Substitutions in a minibinder against a DUF1893 domain-containing protein

The target was a DUF1893 domain-containing protein from Bacillota.

Target sequence: MYDLEKAKEILFEKNYSLAIVKNGEVVFVSKERGIKPLLSVVLEKEEAIKGASLADKVIGKAAAMLCIKAGFRSIFADIVSENAVKVLKEYNIKYEYNTKVQYILNRDKSDMCPVEKIAQRHEDTVKLIENVKKFLQI

Starting binder sequence: SEIEREMREKREEIEELKRLLERYKRQLRELKENPGEGSEEAIEKIEDRIDDANNKIDMLQFKLNLMARGELSSEQLKNLHDFFY

In silico complex, binder last:
């Protein structure tokens, strides 16, 4: 079983929001919603996840930029935004998805998610991370 | 009502921040068009101020949406980042 297929299995069959597999081993899982688990693992475990495969329930542009920084080999998104796809295509990362949407929206669908807005304003991943951390107050 | 007053105050704060953003954007254009000694540091500071203002506007808009729907609670305010992607 390829690492990506194992990550997808963990995501759906065990109802996680994020699963990371490298060399057949589970490196990280989270049921926590939002971008914070991915941000934390990218900042704290970058070497451990480099070349790994990731499955995530929701990948917006910010998450895609973090995936590029982390050096994932392949990713799967249940829901992906159009701008996230543009980032992934530009950096030649292998990706799959179930549903593509124009933008990641707020829970009430009234407006674009604030983190998606931050990602639209910043093409530089260092600036993205700074602004997301300030916005989340971490 | 108190909620209507708070929502109006937040909308007013957003408009003040938008006016501030336009001032910063003008200053940024002027610095980029007339570079001199210390321009790189000044540009970085103005860019940071623009980021801060945008982030404040985004959070205020998000809170206004919750208030308009009657979904704002102190517990929901503490856990907002769990829903940002």
């Amino acid at each position: 079983m390829y690492d990506l297929e194992k990550a997808k299995e963990i995501l759906f069959e065990k109802n996680y929001s994020l699963a990371i597999v490298k060399n057949g081993e589970v490196v990280f899982v989270s049921k926590e919603r939002g971008i914070k688990p991915l941000l934390s693992v990218v900042l704290e475990k970058e070497e451990a996840i480099k070349g790994a495969s990731l499955a995530d329930k929701v990948i917006g542009k910010a998450a895609a930029m973090l995936c590029i920084k982390a050096g994932f080999r392949s990713i799967f998104a249940d829901i992906v935004s159009e701008n996230a796809v543009k980032v992934l295509k530009e950096y030649n990362i292998k990706y799959e998805y179930n549903t593509k949407v124009q933008y990641i929206l707020n829970r009430d669908k009234s407006d674009m998610c604030p983190v998606e807005k931050i990602a639209q304003r910043h093409e530089d991943t260092v600036k993205l991370i700074e602004n997301v951390k300030k916005f989340l107050q971490i | 009502s108190e909620i209507e007053r708070e929502m109006r105050e937040k909308r007013e704060e957003i408009e003040e921040l938008k006016r501030l953003l336009e001032r910063y954007k003008r200053q940024l254009r002027e610095l980029k068009e007339n570079p001199g000694e210390g321009s790189e540091e000044a540009i970085e500071k103005i860019e940071d101020r623009i980021d801060d203002a945008n982030n404040k506007i985004d959070m205020l808009q998000f809170k206004l949406n919750l208030m308009a729907r009657g979904e704002l609670s102190s517990e929901q305010l503490k856990n907002l980042h769990d829903f940002f992607y």

All structures and outcomes below are computational predictions, and none was measured experimentally.

In round 1, when Met59→Gln + Arg69→Lys was modeled, the complex was destabilized relative to the starting design, which remained the reference. On the binder's second helix, Met59 had rested against target Phe135, and Arg69 had formed a salt bridge with target Asp108. The variant could not be placed reliably, so neither contact could be followed.

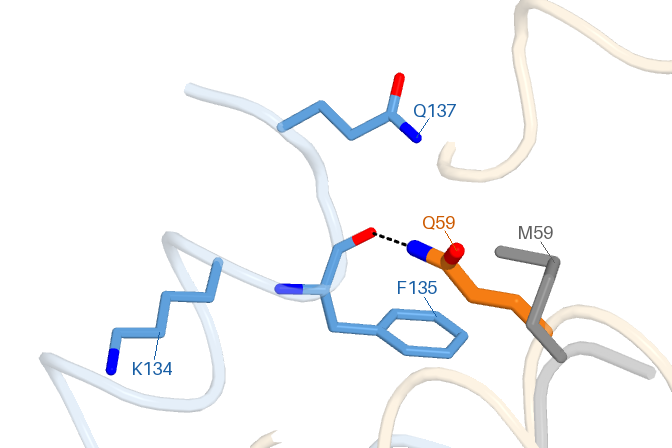
Met59→Gln near target Lys134, Phe135 and Gln137, with the old side chain gray, the new one orange and target residues blue. The close-ups each come from a single predicted structure, whose polar contacts are dashed; a bond that most other predictions lack is treated as absent in the text.

In round 2, with Glu44→Asp + Asn65→Asp + Asp82→Arg, the binder was predicted to grip the target far worse. Binder Glu44 had only grazed target Lys127, whereas Asn65 had hydrogen-bonded to target Ser110 and Asp82 had paired backbones with target Gly34. No dependable arrangement emerged to show which change mattered.

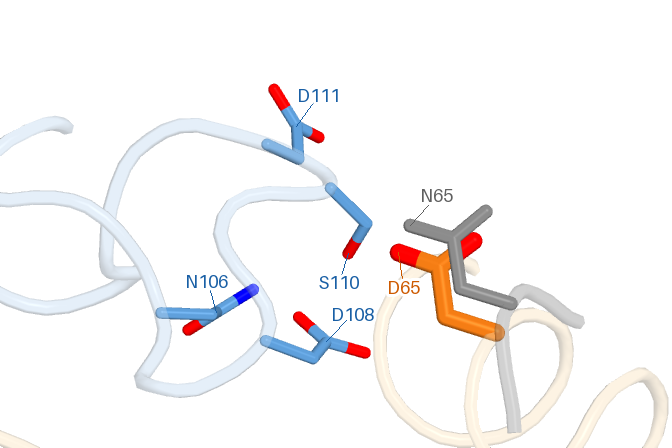
Asn65→Asp near target Asn106, Asp108, Ser110 and Asp111.

For predicted binding, Asp51→His + Asp82→His in round 3 was strongly detrimental, leaving the binder's position uncertain. Binder Asp51 had hydrogen-bonded to target His122 and Asn131, which a bulkier ring may not permit. Any benefit of removing the negative charge of binder Asp82 from beside target Glu32 was insufficient.

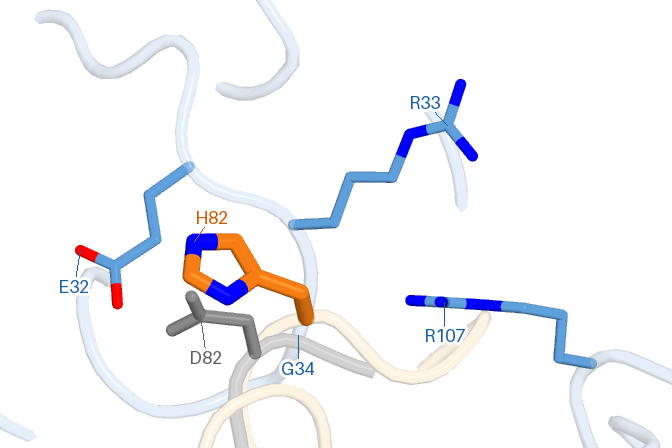
Asp82→His near target Glu32, Arg33, Gly34 and Arg107.

When Phe83→Asp was modeled in round 4, the complex was stabilized. In the binder's terminal loop, the phenylalanine had only brushed target Arg33, Arg107 and Cys113. Aspartate formed salt bridges with both arginines, suggesting that this basic patch suited a carboxylate better than an aromatic ring. Binder Phe62 also gained contact with target Pro114. This variant became the reference.

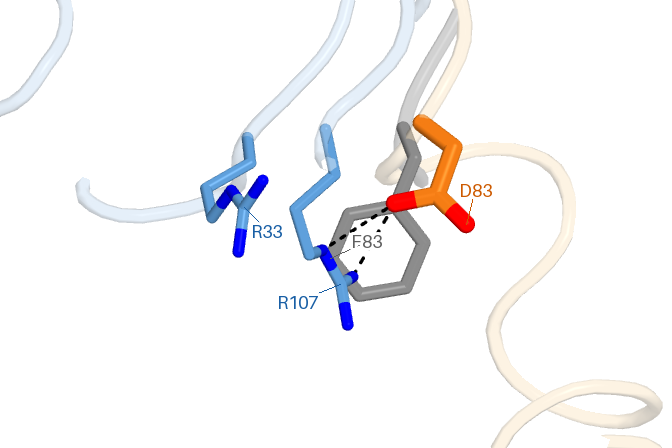
Phe83→Asp near target Arg33 and Arg107.

With Asn65→Glu + His81→Arg + Asp82→Pro in round 5, the expected grip was much weaker, and no reliable complex emerged. Binder Asn65 had made only marginal contacts, but His81 had hydrogen-bonded to the backbone of target Leu136, and Asp82 had lain against target Arg33. Proline may have distorted the loop, although its effect was not isolated.

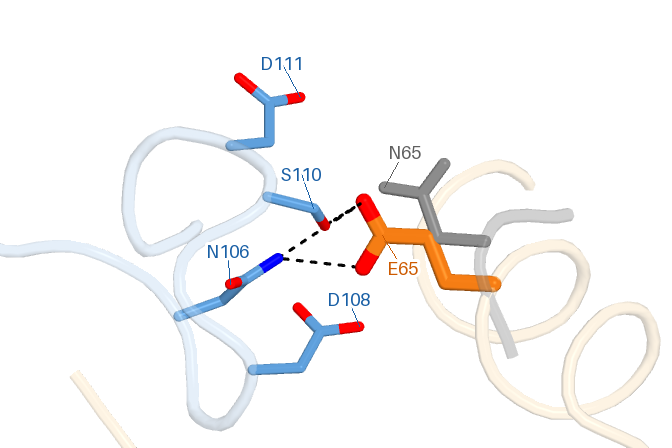
Asn65→Glu near target Asn106, Asp108, Ser110 and Asp111.

As far as computed binding went, Gln27→Glu + Met59→Lys in round 6 was detrimental. Binder position 27, on the first helix, had no lasting target contact in either form, and Lys59 lay against target Phe135 as methionine had. Binder Phe62 lost contact with target Pro114, but the contacts did not reveal which substitution was responsible.

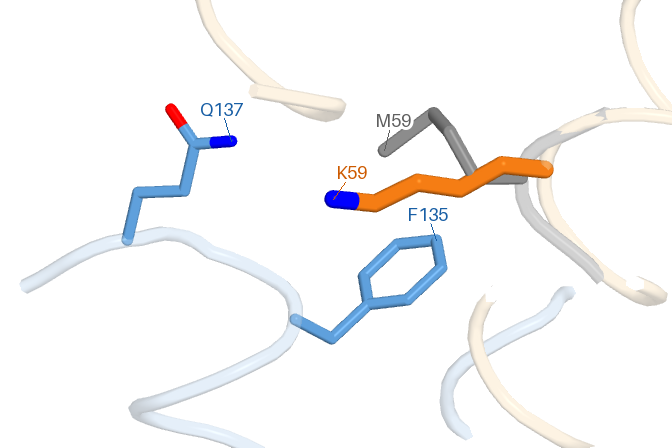
Met59→Lys near target Phe135 and Gln137.

When Asn65→Met + Asp83→Glu + Phe84→Trp was modeled in round 7, the complex was greatly destabilized and its geometry became uncertain. Binder Phe84 had nestled among target Cys113, Pro114, Val115, Phe135 and Leu136 while pairing backbones with target Ile35. Tryptophan may have been too large for this hydrophobic pocket, and the longer glutamate may have disturbed the neighboring salt bridges.

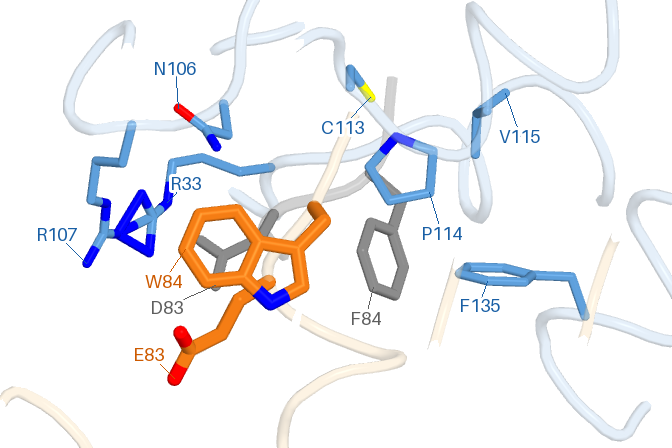
Phe84→Trp + Asp83→Glu near target Arg33, Arg107, Cys113, Pro114, Val115 and Phe135.

In round 8, with Asp52→Asn + Phe62→Ile, the binder was predicted to hold the target far less well and could not be positioned with confidence. The substitutions removed the charge that had paired with target Lys134 and the ring that had leaned on target Asn106 and Pro114. Either loss could have contributed.

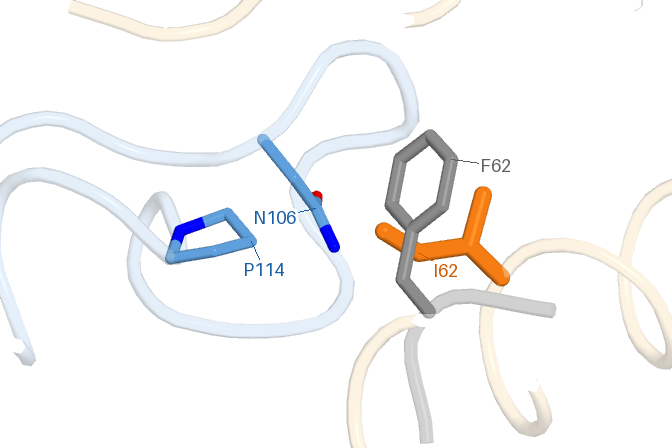
Phe62→Ile near target Asn106 and Pro114.

In terms of predicted binding, Asp82→Tyr + Tyr85→Trp in round 9 was highly unfavorable and yielded no trustworthy structure. Binder Tyr85 had hydrogen-bonded to target Arg33 and sat against target Gly34, Val58 and Ile104. Binder Asp82 had also touched that arginine, so enlarging both residues may have crowded the loop.

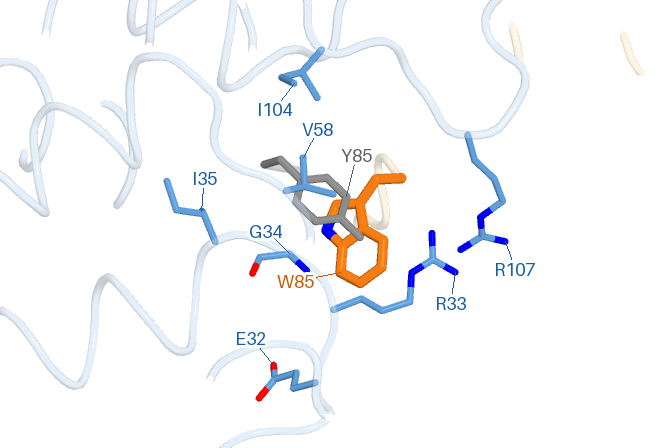
Tyr85→Trp, with the variant laid onto the earlier pose, near target Arg33, Gly34, Val58 and Ile104.

When Lys10→Tyr + Phe62→Tyr + Gly70→Glu was modeled in round 10, the complex was about as stable as before, and the reference was retained. Binder positions 10 and 70 made no persistent target contact. Tyr62 kept target Asn106 but lost Pro114. New packing of binder Asn55 against target Ile118 and binder Asp58 against target Pro114 may have offset lost hydrogen bonds to target Asn131 and Leu136.

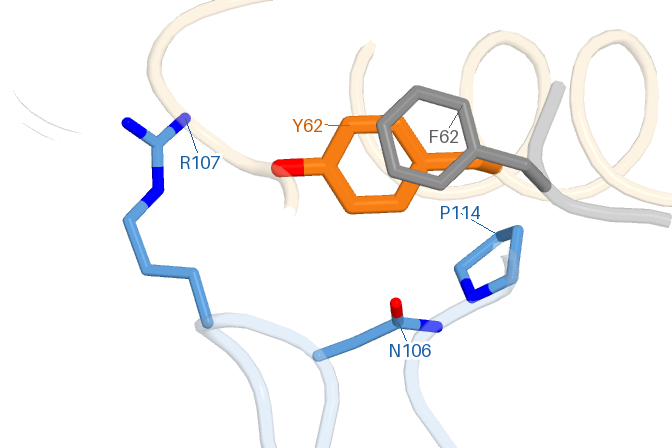
Phe62→Tyr near target Asn106, Arg107 and Pro114.

With Asn54→Gly + Asn55→Ala + Phe84→Trp in round 11, the computed grip was far poorer, with no well-defined placement. Both binder asparagines had engaged target Arg121, and Asn55 had also reached target Asn131 and Phe135. Trimming them probably sacrificed those contacts, and glycine tends to weaken helices. Tryptophan at 84 again accompanied a large loss, though never in isolation.

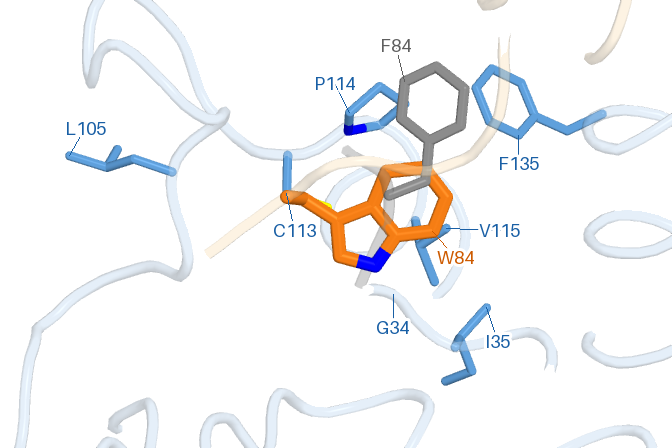
Phe84→Trp near target Ile35, Cys113, Pro114, Val115 and Phe135.

For modeled binding, Asn55→Ile + Met59→Lys in round 12 was beneficial, and the variant became the reference. Binder position 55 exchanged hydrogen bonds to target Arg121 and Asn131 for packing against Ile118 and Asn131, while keeping Phe135. Binder Lys59 stayed against target Phe135 and added a hydrogen bond to the backbone of target Lys134. Elsewhere, binder Asp58 gained target Phe135, while contacts with target His122 and Asn106 lapsed. Because Lys59 had accompanied a loss in round 6, hydrophobic packing by Ile55 was the likelier source of the gain, although it was not tested alone.

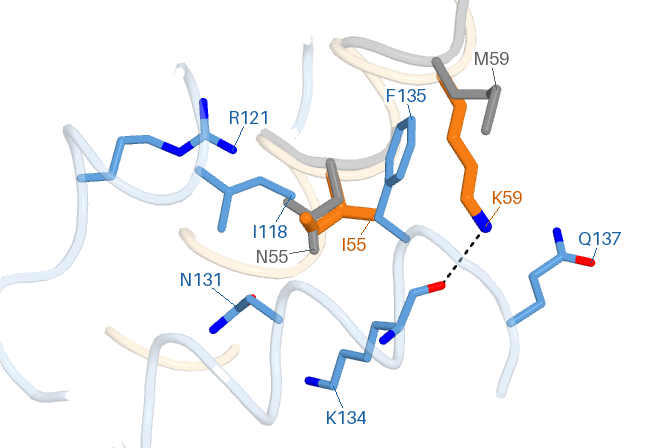
Asn55→Ile + Met59→Lys near target Ile118, Arg121, Asn131, Lys134 and Phe135.

When His81→Pro + Tyr85→Gly was modeled in round 13, the complex was destabilized. Neither new residue held on to the target, whereas the histidine had touched target Leu136 and the tyrosine had covered target Arg33, Gly34, Val58 and Ile104. Binder Phe84 also lost its backbone hydrogen bond to target Ile35, suggesting that nearby residues had helped seat the loop.

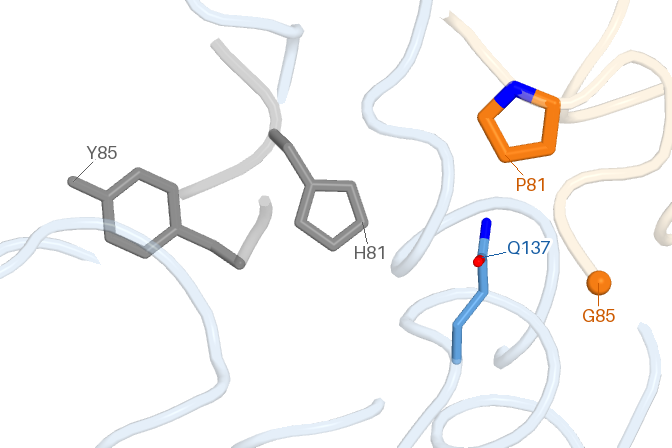
Tyr85→Gly + His81→Pro, with the old binder laid onto the new pose, near target Gln137.

In round 14, with Asp58→Lys + Lys59→Ile, the binder was expected to grip far worse, and its orientation was unresolved. Binder Asp58 had formed a salt bridge with target Arg121, so reversing its charge plausibly introduced repulsion. Isoleucine also lacked the amine available to binder Lys59 for bonding to the backbone of target Lys134.

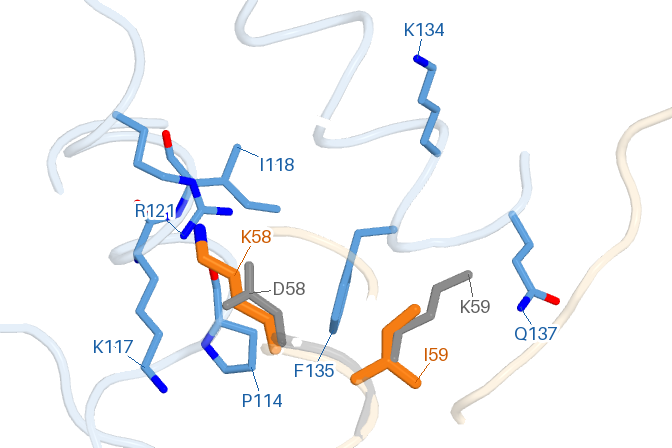
Asp58→Lys + Lys59→Ile, with the variant laid onto the earlier pose, near target Lys117, Arg121, Lys134 and Phe135.

As far as predicted binding went, Arg69→His + Gly70→Glu in round 15 was beneficial, and both were carried forward. Binder His69 gave up the salt bridge to target Asp108 but rested against that residue and target Ser110, while Glu70 made no steady contact. Binder Phe62 regained target Asn106, whereas Asp58 left target Phe135 and Lys59 lost its hydrogen bond. These exchanges did not clearly explain the gain.

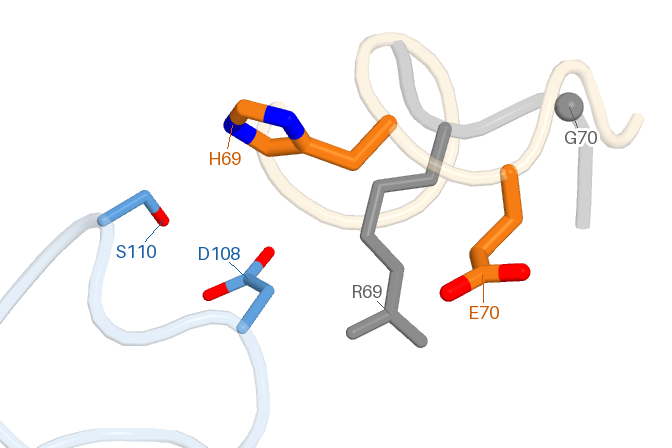
Arg69→His + Gly70→Glu near target Asp108 and Ser110.

When Ile55→Val + Tyr85→Phe was modeled in round 16, the complex became less stable. The shorter valine no longer reached target Asn131. Lacking the hydroxyl, binder Phe85 left target Val58 and Ile104 for Phe135 and Leu136, and paired backbones with target Gly34. Binder Phe84 lost target Val115, Phe62 lost target Asn106, and Asp48 switched from target Lys127 to Lys134. Two small truncations thus appeared to shift much of the interface.

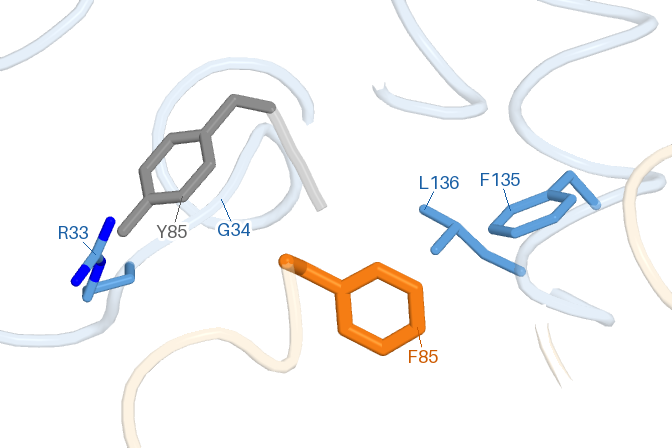
Tyr85→Phe, with the old binder laid onto the new pose, near target Arg33, Gly34, Phe135 and Leu136.

With Asn54→Tyr + Ile55→Leu + Phe62→Tyr in round 17, the binder was predicted to grip better and became the reference. Binder Leu55 reached target Ile118 while retaining Asn131, Lys134 and Phe135. Tyr54 kept contact with target Arg121, and Tyr62 with target Asn106 and Pro114. Binder Lys59 gained a hydrogen bond to the backbone of target Phe135, while Asp51 lost its bond to target Asn131. Leucine may have fitted this surface better, but its contribution could not be separated from those of the tyrosines.

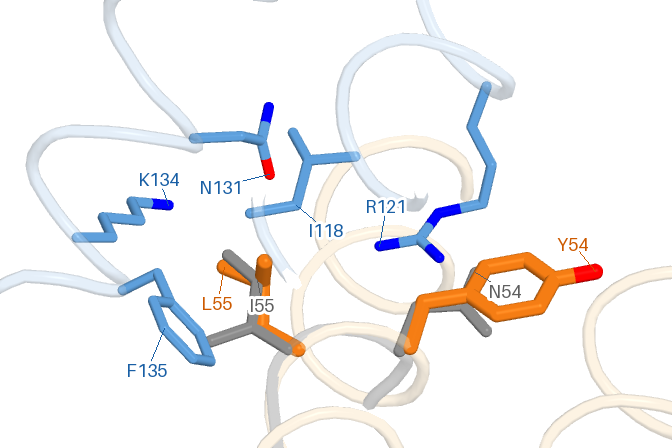
Ile55→Leu + Asn54→Tyr near target Ile118, Arg121, Asn131, Lys134 and Phe135.

For computed binding, Tyr85→His in round 18 was neutral, and the reference was kept. Histidine lay against target Gly34, Val58 and Ile104 just as tyrosine had, suggesting that a smaller polar ring could serve about equally well.

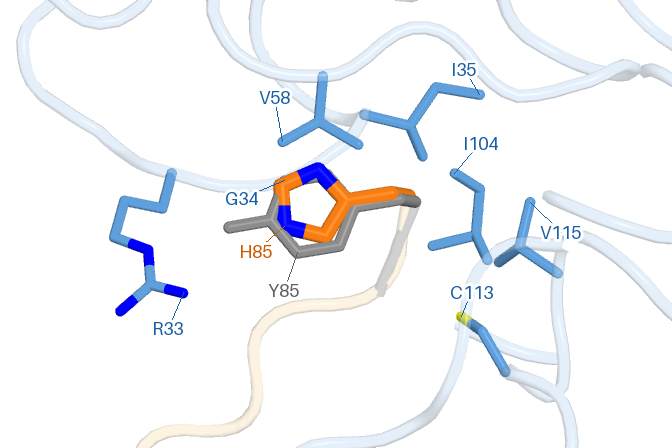
Tyr85→His near target Gly34, Val58 and Ile104.

The best design overall came from round 17 and carried Asn54→Tyr + Asn55→Leu + Met59→Lys + Phe62→Tyr + Arg69→His + Gly70→Glu + Phe83→Asp. It was predicted to bind far better than the starting design, with a confidently modeled interface. In that structure, binder Asp83 formed a salt bridge with target Arg33, while binder Glu70 paired with target Arg107.

Final binder sequence: SEIEREMREKREEIEELKRLLERYKRQLRELKENPGEGSEEAIEKIEDRIDDAYLKIDKLQYKLNLMAHEELSSEQLKNLHDDFY

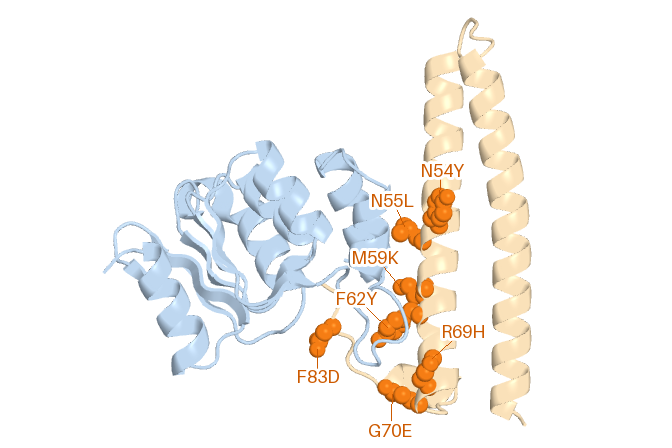
The final complex, with the target pale blue, the binder pale orange and side chains that differ from the start as orange spheres.

Overall, the predictions favored a binder that engaged this target through its second helix and terminal loop. In the loop, they favored Phe84 in the pocket around target Pro114, Val115 and Phe135, a polar ring such as tyrosine or histidine at 85 against target Val58 and Ile104, and aspartate at 83 beside target Arg33, the only gain traced to a single substitution. On the helix, they favored leucine or isoleucine at 55 against target Ile118 and Phe135, and an aromatic ring at 62 beside target Asn106 and Pro114. Binder aspartates at 48, 52 and 58 complemented target Lys127, Lys134 and Arg121, respectively.

The changes to avoid were less certain, because each was modeled only in combination. They included tryptophan at binder position 84 or 85, glycine or phenylalanine at 85, alanine or valine at 55, isoleucine at 62, and the replacements tried for Asp51, Asp52, Asp58, Asn65 and Asp82.